Biochemist: The target is the PB1 domain of Arabidopsis thaliana auxin response factor 2: RSCTKVHKQGIALGRSVDLSKFQNYEELVAELDRLFEFNGELMAPKKDWLIVYTDEENDMMLVGDDPWQEFCCMVRKIFIYTKEE

The starting antibody Fv, numbered sequentially along each chain, is: VH: EVQLVQSGAEVKKPGESLKISCKGSGYTFTNYYIGWVRQMPGKGLEWMGDIFPENSKIYYSEKFKVQVTISADKSISTAYLQWSSLKASDTAMYYCARPSVMLGGALAYWGQGTLVTVSS VL: DIVMTQTPLSLSVTPGQPASISCRSSQSLLDVDGKNYLHWYLQKPGQSPQLLIYEGSKRYEGVPDRFSGSGSGTDFTLKISRVEAEDVGVYYCMQNTYLPLTFGQGTKVEIK

Predicted starting complex, target first:
Amino acid sequence: RSCTKVHKQGIALGRSVDLSKFQNYEELVAELDRLFEFNGELMAPKKDWLIVYTDEENDMMLVGDDPWQEFCCMVRKIFIYTKEE
Amino acid sequence: EVQLVQSGAEVKKPGESLKISCKGSGYTFTNYYIGWVRQMPGKGLEWMGDIFPENSKIYYSEKFKVQVTISADKSISTAYLQWSSLKASDTAMYYCARPSVMLGGALAYWGQGTLVTVSS
Amino acid sequence: DIVMTQTPLSLSVTPGQPASISCRSSQSLLDVDGKNYLHWYLQKPGQSPQLLIYEGSKRYEGVPDRFSGSGSGTDFTLKISRVEAEDVGVYYCMQNTYLPLTFGQGTKVEIK
């Protein structure tokens, strides 16, 4: 059982997701949209948000670039930032 | 498998109203934007707008914002494109398409198209 | 609005020969995340458009490896290493780095 902590820029309290419930990145992103009340902005045709993760070594990488299974093994925390920063 | 099935071809006269449909299946309809793309006879593709069916949030192209209404009925997994008063210049093929987040927002899934002909 | 300009507008190719299509945007499509949100579609005669290349250079599942995309910023190229009869149709580039989403005017590819 692994719960991954997710932090949205500007919100002090993080949320948790269970990656074992998802089979791919689209399922994850749709849940993050709902969980943080993005109202469809994470799914929108223009991407106004960055979704990044840190691994055990604290390297920061984009969510979505790695094969799903590799991502699930590496991820420790997820962060969601606006691209307008 | 993701499928987008559109309503059939329409032949209309100027001034008439029209509502065409796009039914999505094979995915959770309310979790994804669905958009409309116009192709006038012999012309290229034009993005008209996208709707998020969960809450009916809409992005309109300014060119089309006052010409059409985009809507969705999430209870039957269907998006709509609607004119209150058709013009001859509305004659075109209309596609619905769904972007894919994993593909950078590319339009990976397209309906078969609905041909709308408006003539006297 | 971002203007997408394709060249050439029409291309007649001998079967088995390469083809190259250019797409130029009025502003850089390179986003702050290091990605170019530029995609290529093929519309075969009588059919809906189909995705070929996404994010400038990534091939969509099922697309033959004779199709490749390259470029960054304002200049993008779609190449077909050996044109086949099934590649006939109109090719479009599209961007979603900015709203509204905009397409190029299309490049018609024919076999001569």
């Amino acid at each position: 059982r692994s719960c991954t902590k997710v932090h949205k820029q500007g919100i002090a309290l993080g949320r948790s997701v269970d990656l074992s419930k998802f089979q791919n990145y689209e399922e994850l992103v749709a849940e993050l949209d709902r969980l943080f009340e993005f109202n469809g902005e994470l799914m929108a045709p223009k991407k106004d948000w960055l979704i990044v993760y840190t691994d055990e070594e604290n390297d920061m990488m984009l969510v979505g670039d790695d094969p799903w299974q590799e991502f699930c093994c590496m991820v420790r925390k997820i962060f969601i930032y606006t691209k307008e920063e | 498998e993701v499928q987008l099935v559109q309503s059939g071809a329409e032949v209309k006269k100027p001034g008439e109203s029209l509502k065409i449909s796009c039914k999505g299946s094979g995915y959770t309809f309310t979790n994804y934007y669905i958009g409309w793309v116009r192709q006038m006879p012999g012309k290229g593709l034009e993005w008209m707008g996208d709707i998020f069916p969960e809450n009916s949030k809409i992005y309109y192209s300014e060119k089309f914002k006052v010409q059409v209404t985009i809507s969705a009925d999430k209870s039957i997994s269907t998006a709509y494109l609607q004119w209150s008063s058709l013009k001859a210049s509305d004659t075109a093929m209309y596609y619905c398409a769904r972007p894919s987040v994993m593909l950078g927002g590319a339009l990976a899934y397209w309906g078969q198209g609905t041909l709308v002909t408006v003539s006297s | 609005d971002i203007v997408m300009t394709q060249t050439p507008l029409s291309l007649s190719v001998t079967p088995g020969q390469p083809a190259s299509i250019s797409c130029r945007s009025s502003q850089s499509l390179l986003d702050v995340d290091g990605k170019n949100y530029l995609h290529w579609y093929l519309q075969k005669p009588g059919q809906s458009p189909q995705l070929l290349i996404y994010e400038g250079s990534k091939r969509y599942e099922g697309v033959p490896d004779r199709f490749s995309g390259s470029g960054s910023g304002t200049d993008f190229t779609l190449k077909i290493s050996r044109v086949e009869a099934e590649d006939v149709g109109v090719y479009y580039c599209m961007q979603n780095t900015y709203l509204p989403l905009t397409f190029g005017q299309g490049t018609k590819v024919e076999i001569k």

Structural biologist: All structures and binding outcomes here are computed, not measured.

Biochemist: What is your verdict on VH Y32V/R98Y/V101Y with VL D31E: a help, a hindrance, or neither for binding?

Structural biologist: Neither, by prediction, so the starting design remains the incumbent, our best so far. VH Y32 and R98 give up a hydrogen bond and a salt bridge to target E26, and VL E31 fails to keep the salt bridge to target K83. The larger VH Y101 newly reaches target V29, K47 and I51, which may compensate.

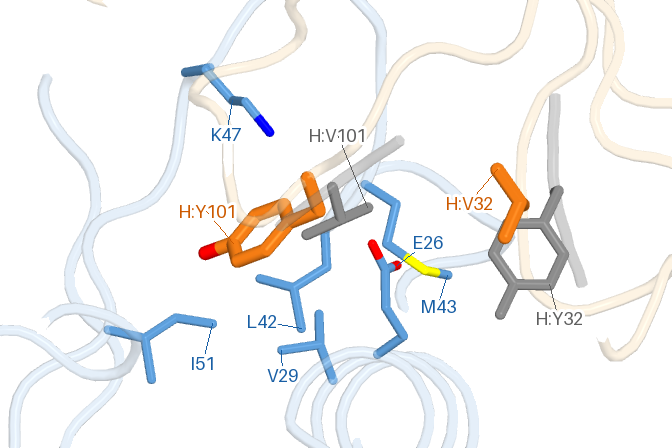
VH V101Y/Y32V near target E26, V29 and M43, with old side chains gray, new ones orange and target residues blue. The close-ups each come from a single predicted structure, whose polar contacts are dashed; the text goes by what most predictions agree on, which may be fewer bonds.

Biochemist: Does binding survive VH D50I/S100K/G105Y with VL D31E intact?

Structural biologist: No, predicted binding weakens sharply. VH Y105 adds hydrogen bonds to the backbone of target L42 and A44. But VH K100 merely rests against target E26, where serine made a hydrogen bond, and VH M102 loses E26 too. Lysine may be too long here despite its complementary charge.

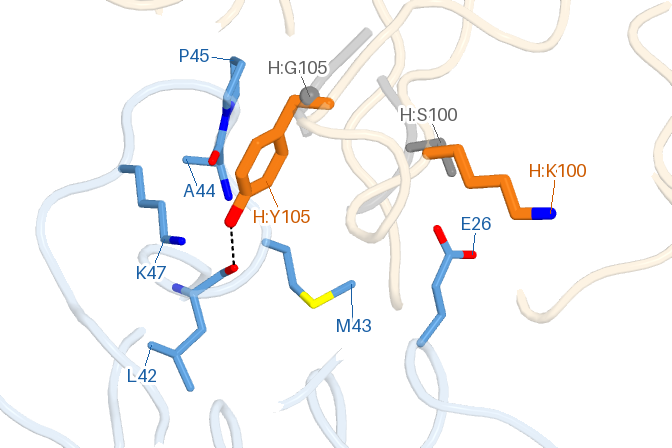
VH G105Y/S100K with target E26, L42 and A44.

Biochemist: If VH Y33S/M102Y and VL V32Y/Y37W were made, would binding suffer?

Structural biologist: Yes, badly, in the model. The VH Y33 ring covers target G40, M43, A44 and P45, whereas serine offers only a hydrogen bond to the M43 backbone. VH Y102 still meets target Y25, and the new VL aromatics keep target K83 and K47. Losing the ring is one plausible cause.

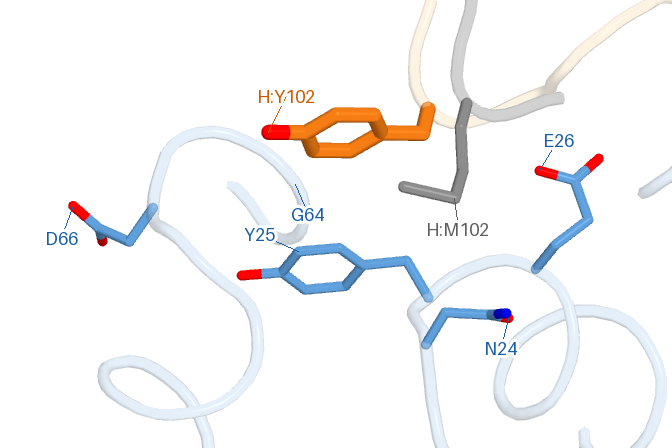
VH M102Y beside target Y25, E26 and G64.

Biochemist: Would I regret ordering VH D50V/M102K/G105W with VL T97W?

Structural biologist: Probably; computed binding gets much worse. VH W105 gains contacts around target A44 and P45, but VH K102 loses methionine's packing against target Y25 and E26. Salt bridges to target E26 and K83 also disappear. A charged tip may be a poor replacement for methionine beside an aromatic ring.

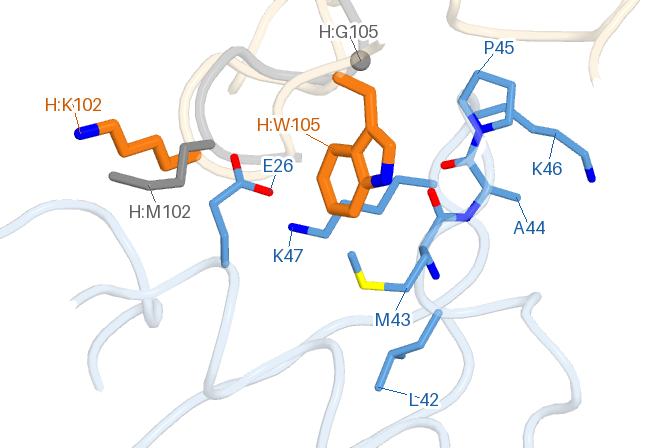
VH G105W/M102K with target E26, A44 and P45.

Biochemist: How does VH Y33S with VL V32D/D33Q/K58H change affinity?

Structural biologist: It is predicted to fall steeply. The substitutions remove both the VH ring lying over target G40 and P45 and the VL D33 charge paired with target K83. No reliable bound arrangement emerges, so I cannot describe new contacts.

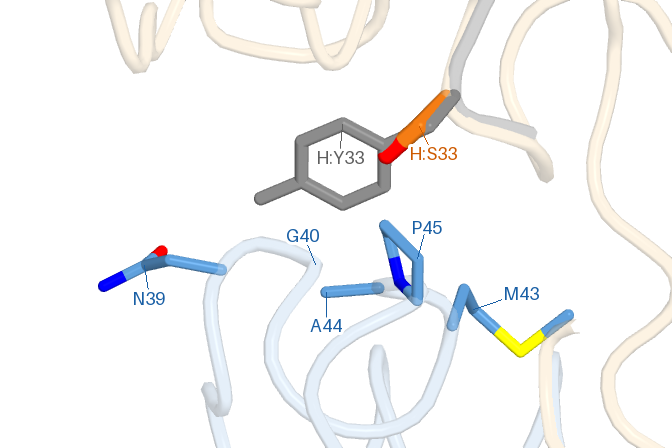
VH Y33S with target G40, M43 and P45.

Biochemist: Is VH Y33W with VL V32S a help, a hindrance, or neither?

Structural biologist: A slight help, as modelled, making this the new incumbent. VH W33 keeps tyrosine's packing and adds a hydrogen bond to the target G40 backbone, for which its indole NH is a natural donor. The smaller VL S32 only grazes target K83. The added bond may explain the gain, though neither substitution is tested alone.

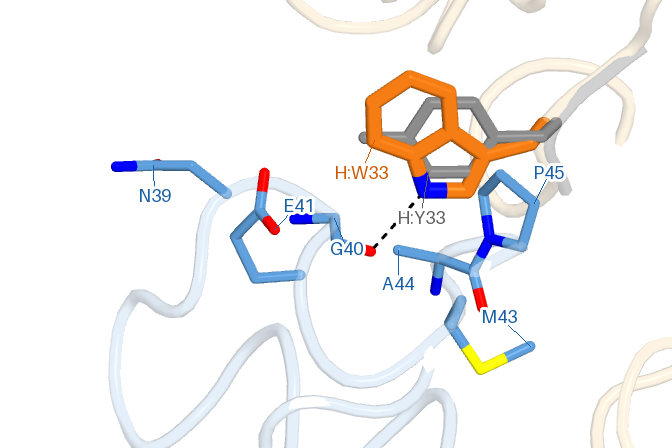
VH Y33W beside target G40, M43, A44 and P45.

Biochemist: Does binding survive VH W33Y/S100A/L103Q with VL S32V?

Structural biologist: Yes, essentially intact in the prediction, and the incumbent stays. VH Y33 and A100 forfeit hydrogen bonds to target G40 and E26, while VL V32 regains packing against target K83. VH 103 makes no lasting contact either way. The serine's bond appears dispensable here when its replacement is small.

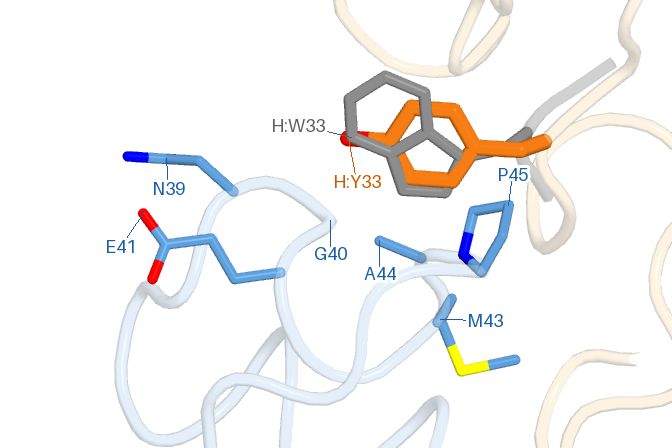
VH W33Y near target G40, M43 and P45.

Biochemist: Would binding suffer with VH F52Q/N55A/G104W and VL Y98Q?

Structural biologist: No, it is expected to hold steady, leaving the incumbent in place. VH Q52 keeps target G40 but loses N39, and VH A55 trades a hydrogen bond to the N39 backbone for simple packing. VH W104 reaches target G64, perhaps offsetting those losses.

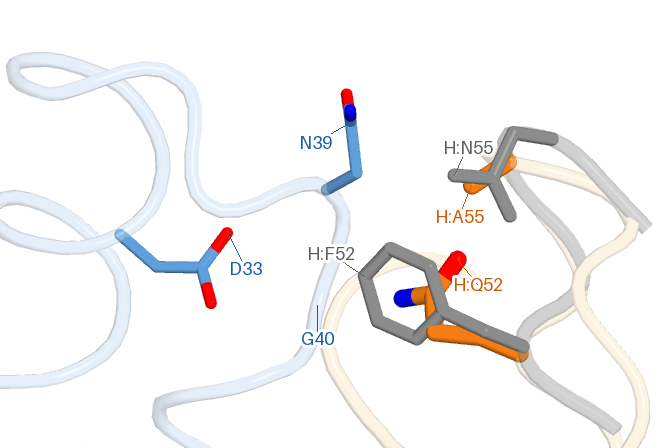
VH F52Q/N55A by target N39 and G40.

Biochemist: Is VH W33Y/E54D/L103K with VL S32V something I'd regret ordering?

Structural biologist: Probably a little; predicted binding is slightly worse. Reverting VH 33 and VL 32 again exchanges the hydrogen bond to target G40 for packing against target K83. VH 54 and 103 make no steady target contact, so this step may simply undo the earlier gain.

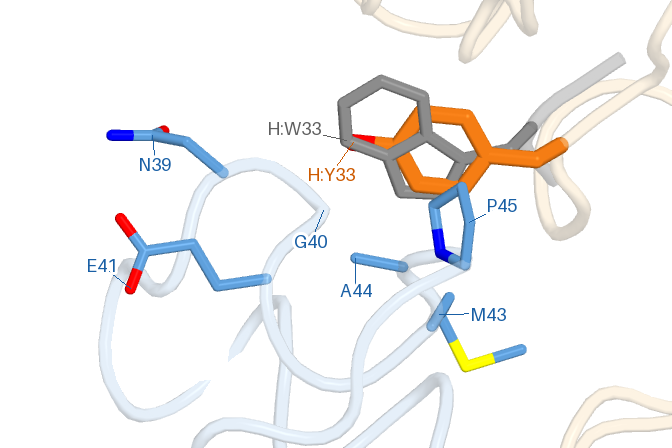
VH W33Y with target G40, E41 and P45.

Biochemist: What does VH W33M/S100R/M102H with VL D33Y do to affinity?

Structural biologist: It lowers computed affinity greatly. The replaced side chains engage target P45, E26, Y25 and K83 respectively, so much of the interface is disturbed at once. The modelled complex is too uncertain to say which loss matters most.

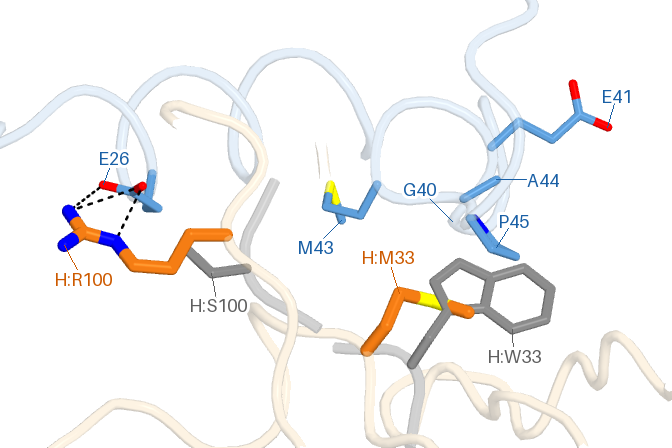
VH W33M/S100R with target E26, G40 and P45.

Biochemist: Could you give me your verdict on VH F52T/P99G/G105N with VL L99M?

Structural biologist: A help, by prediction, and it becomes the incumbent. The antibody shifts on the target. VH T52 sits against target M43 and A44, where phenylalanine met N39 and G40, and VH E54 takes over G40 from VH W33. VH N105 hydrogen-bonds to the target P45 backbone, a good match for a compact amide, while VL M99 loses leucine's contact with target K46. VH G99 has no steady contact but may let its loop adjust. Credit belongs to the set.

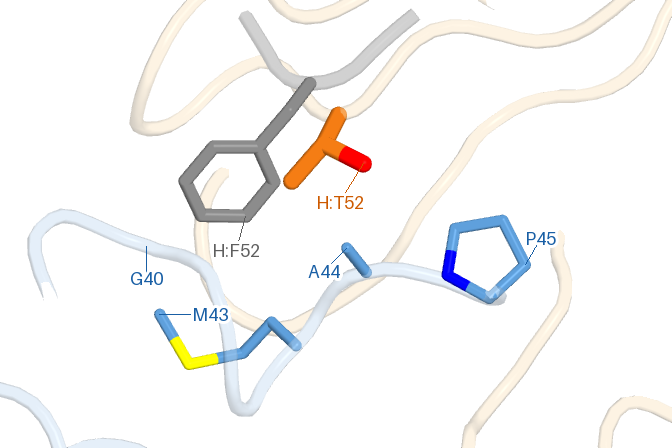
VH F52T near target G40, M43 and A44, with the old binder overlaid on the new pose.

Biochemist: Does binding come through VH N31S/W33F/T52F/M102I intact?

Structural biologist: No, it weakens in the model. The antibody shifts again, and the phenylalanines recover contacts around target G40 much like the starting ones. VH S31 bonds to target R34, but VH I102 misses target V29 and V63, which methionine reaches in the incumbent. Branched isoleucine may lack the reach for that hydrophobic patch.

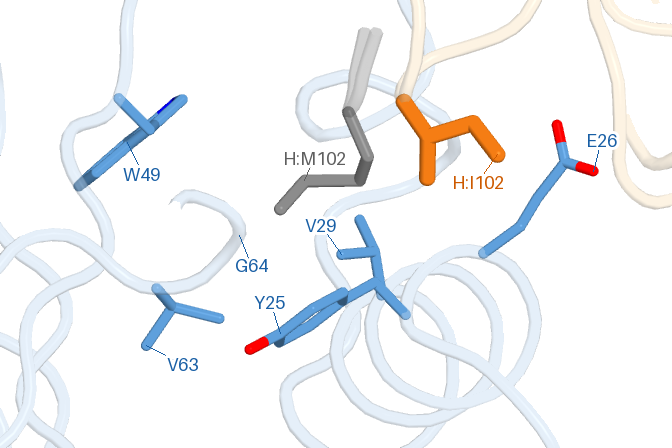
VH M102I with target Y25, V29 and V63.

Biochemist: If VH L107F and VL G56A were made, would binding suffer?

Structural biologist: No, predicted binding holds steady, and the incumbent stands. Neither position consistently touches the target before or after, and only some packing changes elsewhere.

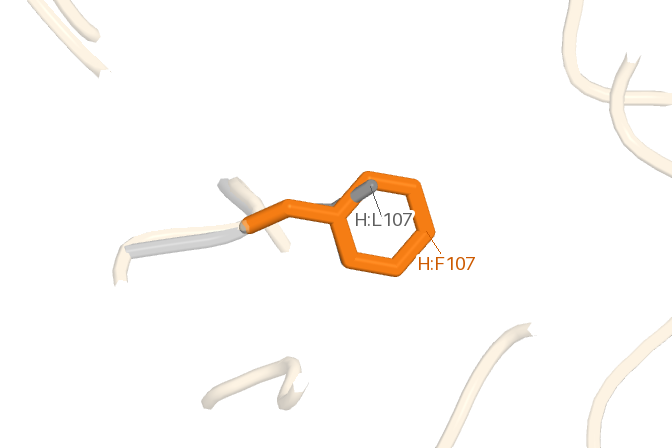
VH L107F, with no target residue near enough to draw.

Biochemist: Would I regret ordering VH Y59N/L103R/L107F with VL N96V?

Structural biologist: No, modelled binding improves slightly, and all these substitutions enter the incumbent. VH N59 now brushes target P45, and VL M99 settles against it. VH R103, like leucine, only skims target E26, and VL V96 loses a backbone hydrogen bond with target K47. These contacts do not clearly explain the gain.

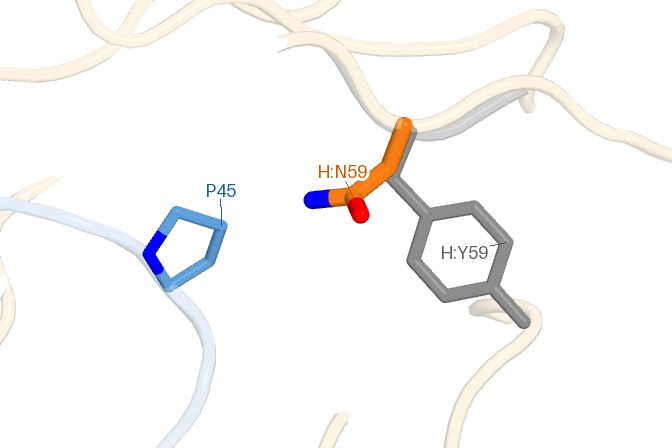
VH Y59N near target P45.

Biochemist: How does VH Y32R/M102W with VL S32Y/Y37K change affinity?

Structural biologist: A large drop is predicted. VH R32 gains a salt bridge to target E26, VH W102 extends to target I51, and VL Y32 makes extensive contacts around target K83. Yet VH 100 and 102 both lose E26, and VL K37 loses tyrosine's packing against target K47, possibly through charge repulsion. Added contacts need not repay disrupted ones.

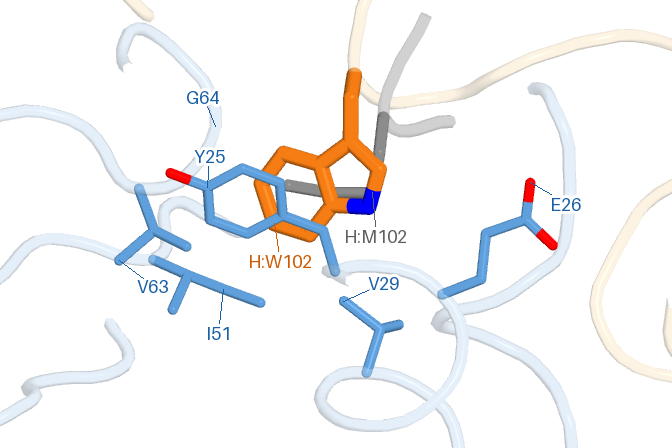
VH M102W among target Y25, V29, I51 and V63.

Biochemist: And VH W33Y/R103Q: help, hindrance, or neither?

Structural biologist: Neither, really, as computed, so the incumbent is kept. Either ring at VH 33 lies against target P45, and either residue at VH 103 hardly meets target E26. Tryptophan's bond to target G40 is already absent in this orientation, which may be why tyrosine serves as well.

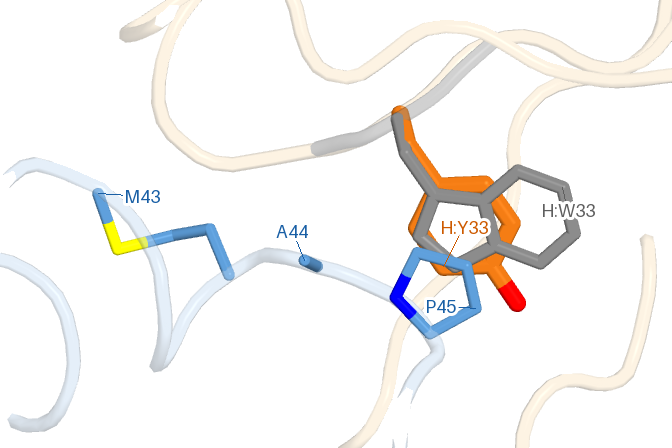
VH W33Y beside target M43, A44 and P45.

Biochemist: Does binding survive VH N31H/N55Q/S100N/M102Y intact?

Structural biologist: No, it is predicted to weaken greatly. VH Q55 keeps the bond to target N39 but loses the one to E41, whose salt bridge with VH K57 also goes. VH N100 still hydrogen-bonds to target E26, but neither it nor VH Y102 retains the packing there. Larger side chains may fit these sites poorly even when chemically similar.

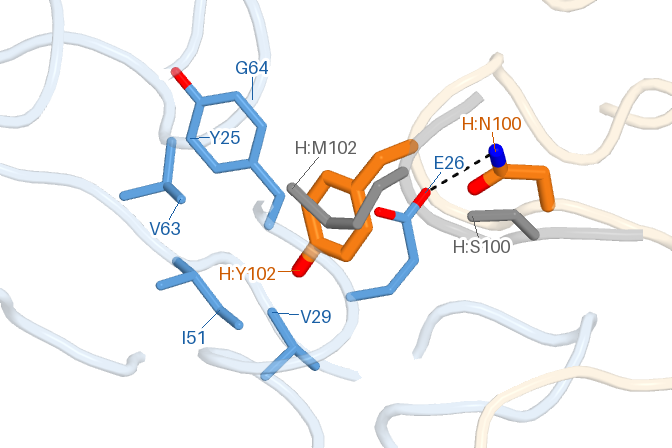
VH M102Y/S100N with target Y25, E26 and V63.

Biochemist: Would binding suffer from VH E54D with VL S32V?

Structural biologist: No, it stays level in the model, and the incumbent holds. VH D54 preserves packing against target G40 and M43 but lies near the like-charged target D33. VL V32 makes firmer contact with target K83, perhaps balancing that.

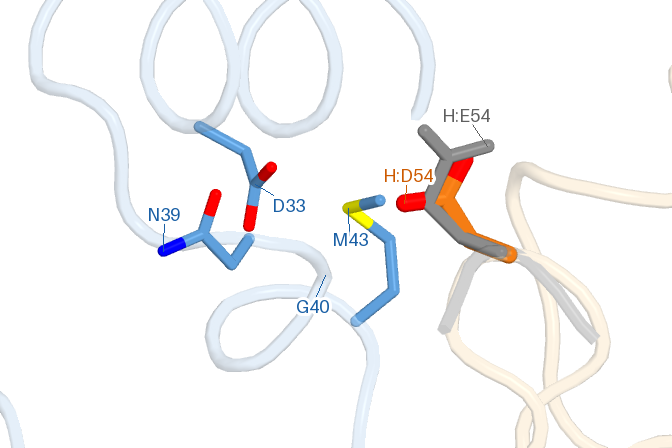
VH E54D near target D33, G40 and M43.

Biochemist: Which design comes out best overall?

Structural biologist: The one carrying VH Y33W/F52T/Y59N/P99G/L103R/G105N/L107F and VL V32S/N96V/L99M. Its predicted binding is far better than the starting design's, with a confidently modelled interface: VH: EVQLVQSGAEVKKPGESLKISCKGSGYTFTNYWIGWVRQMPGKGLEWMGDITPENSKINYSEKFKVQVTISADKSISTAYLQWSSLKASDTAMYYCARGSVMRGNAFAYWGQGTLVTVSS VL: DIVMTQTPLSLSVTPGQPASISCRSSQSLLDSDGKNYLHWYLQKPGQSPQLLIYEGSKRYEGVPDRFSGSGSGTDFTLKISRVEAEDVGVYYCMQVTYMPLTFGQGTKVEIK

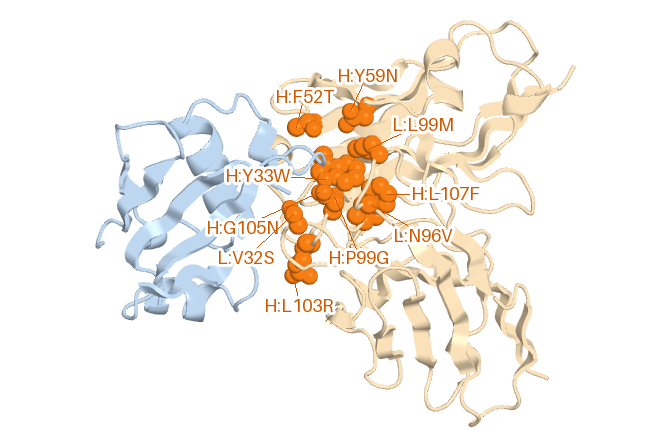
The final complex, with the target pale blue, the binder pale orange and side chains that differ from the start as orange spheres.

Biochemist: So what does this target want from a binder?

Structural biologist: The predictions favor flexible, hydrophobic methionine at VH 102 against target Y25, V29 and V63, with a small residue at VH 100 beside target E26. Around target P45 they favor tryptophan or tyrosine at VH 33, and asparagine at VH 105 as part of the set that includes VH T52 and G99. Complementary charges complete the interface: VH K57 with target E41, VL D31 and D33 with target K83, and VL K35 and K58 with target D65.

They disfavor replacing VH M102, enlarging VH S100, removing the ring at VH 33, combining a bulky aromatic at VH 105 with a hydrophobic VH 50, and replacing VL D33 or Y37. Every step with such a change has weaker predicted binding, but each includes other substitutions, so the blame on any one position is an inference.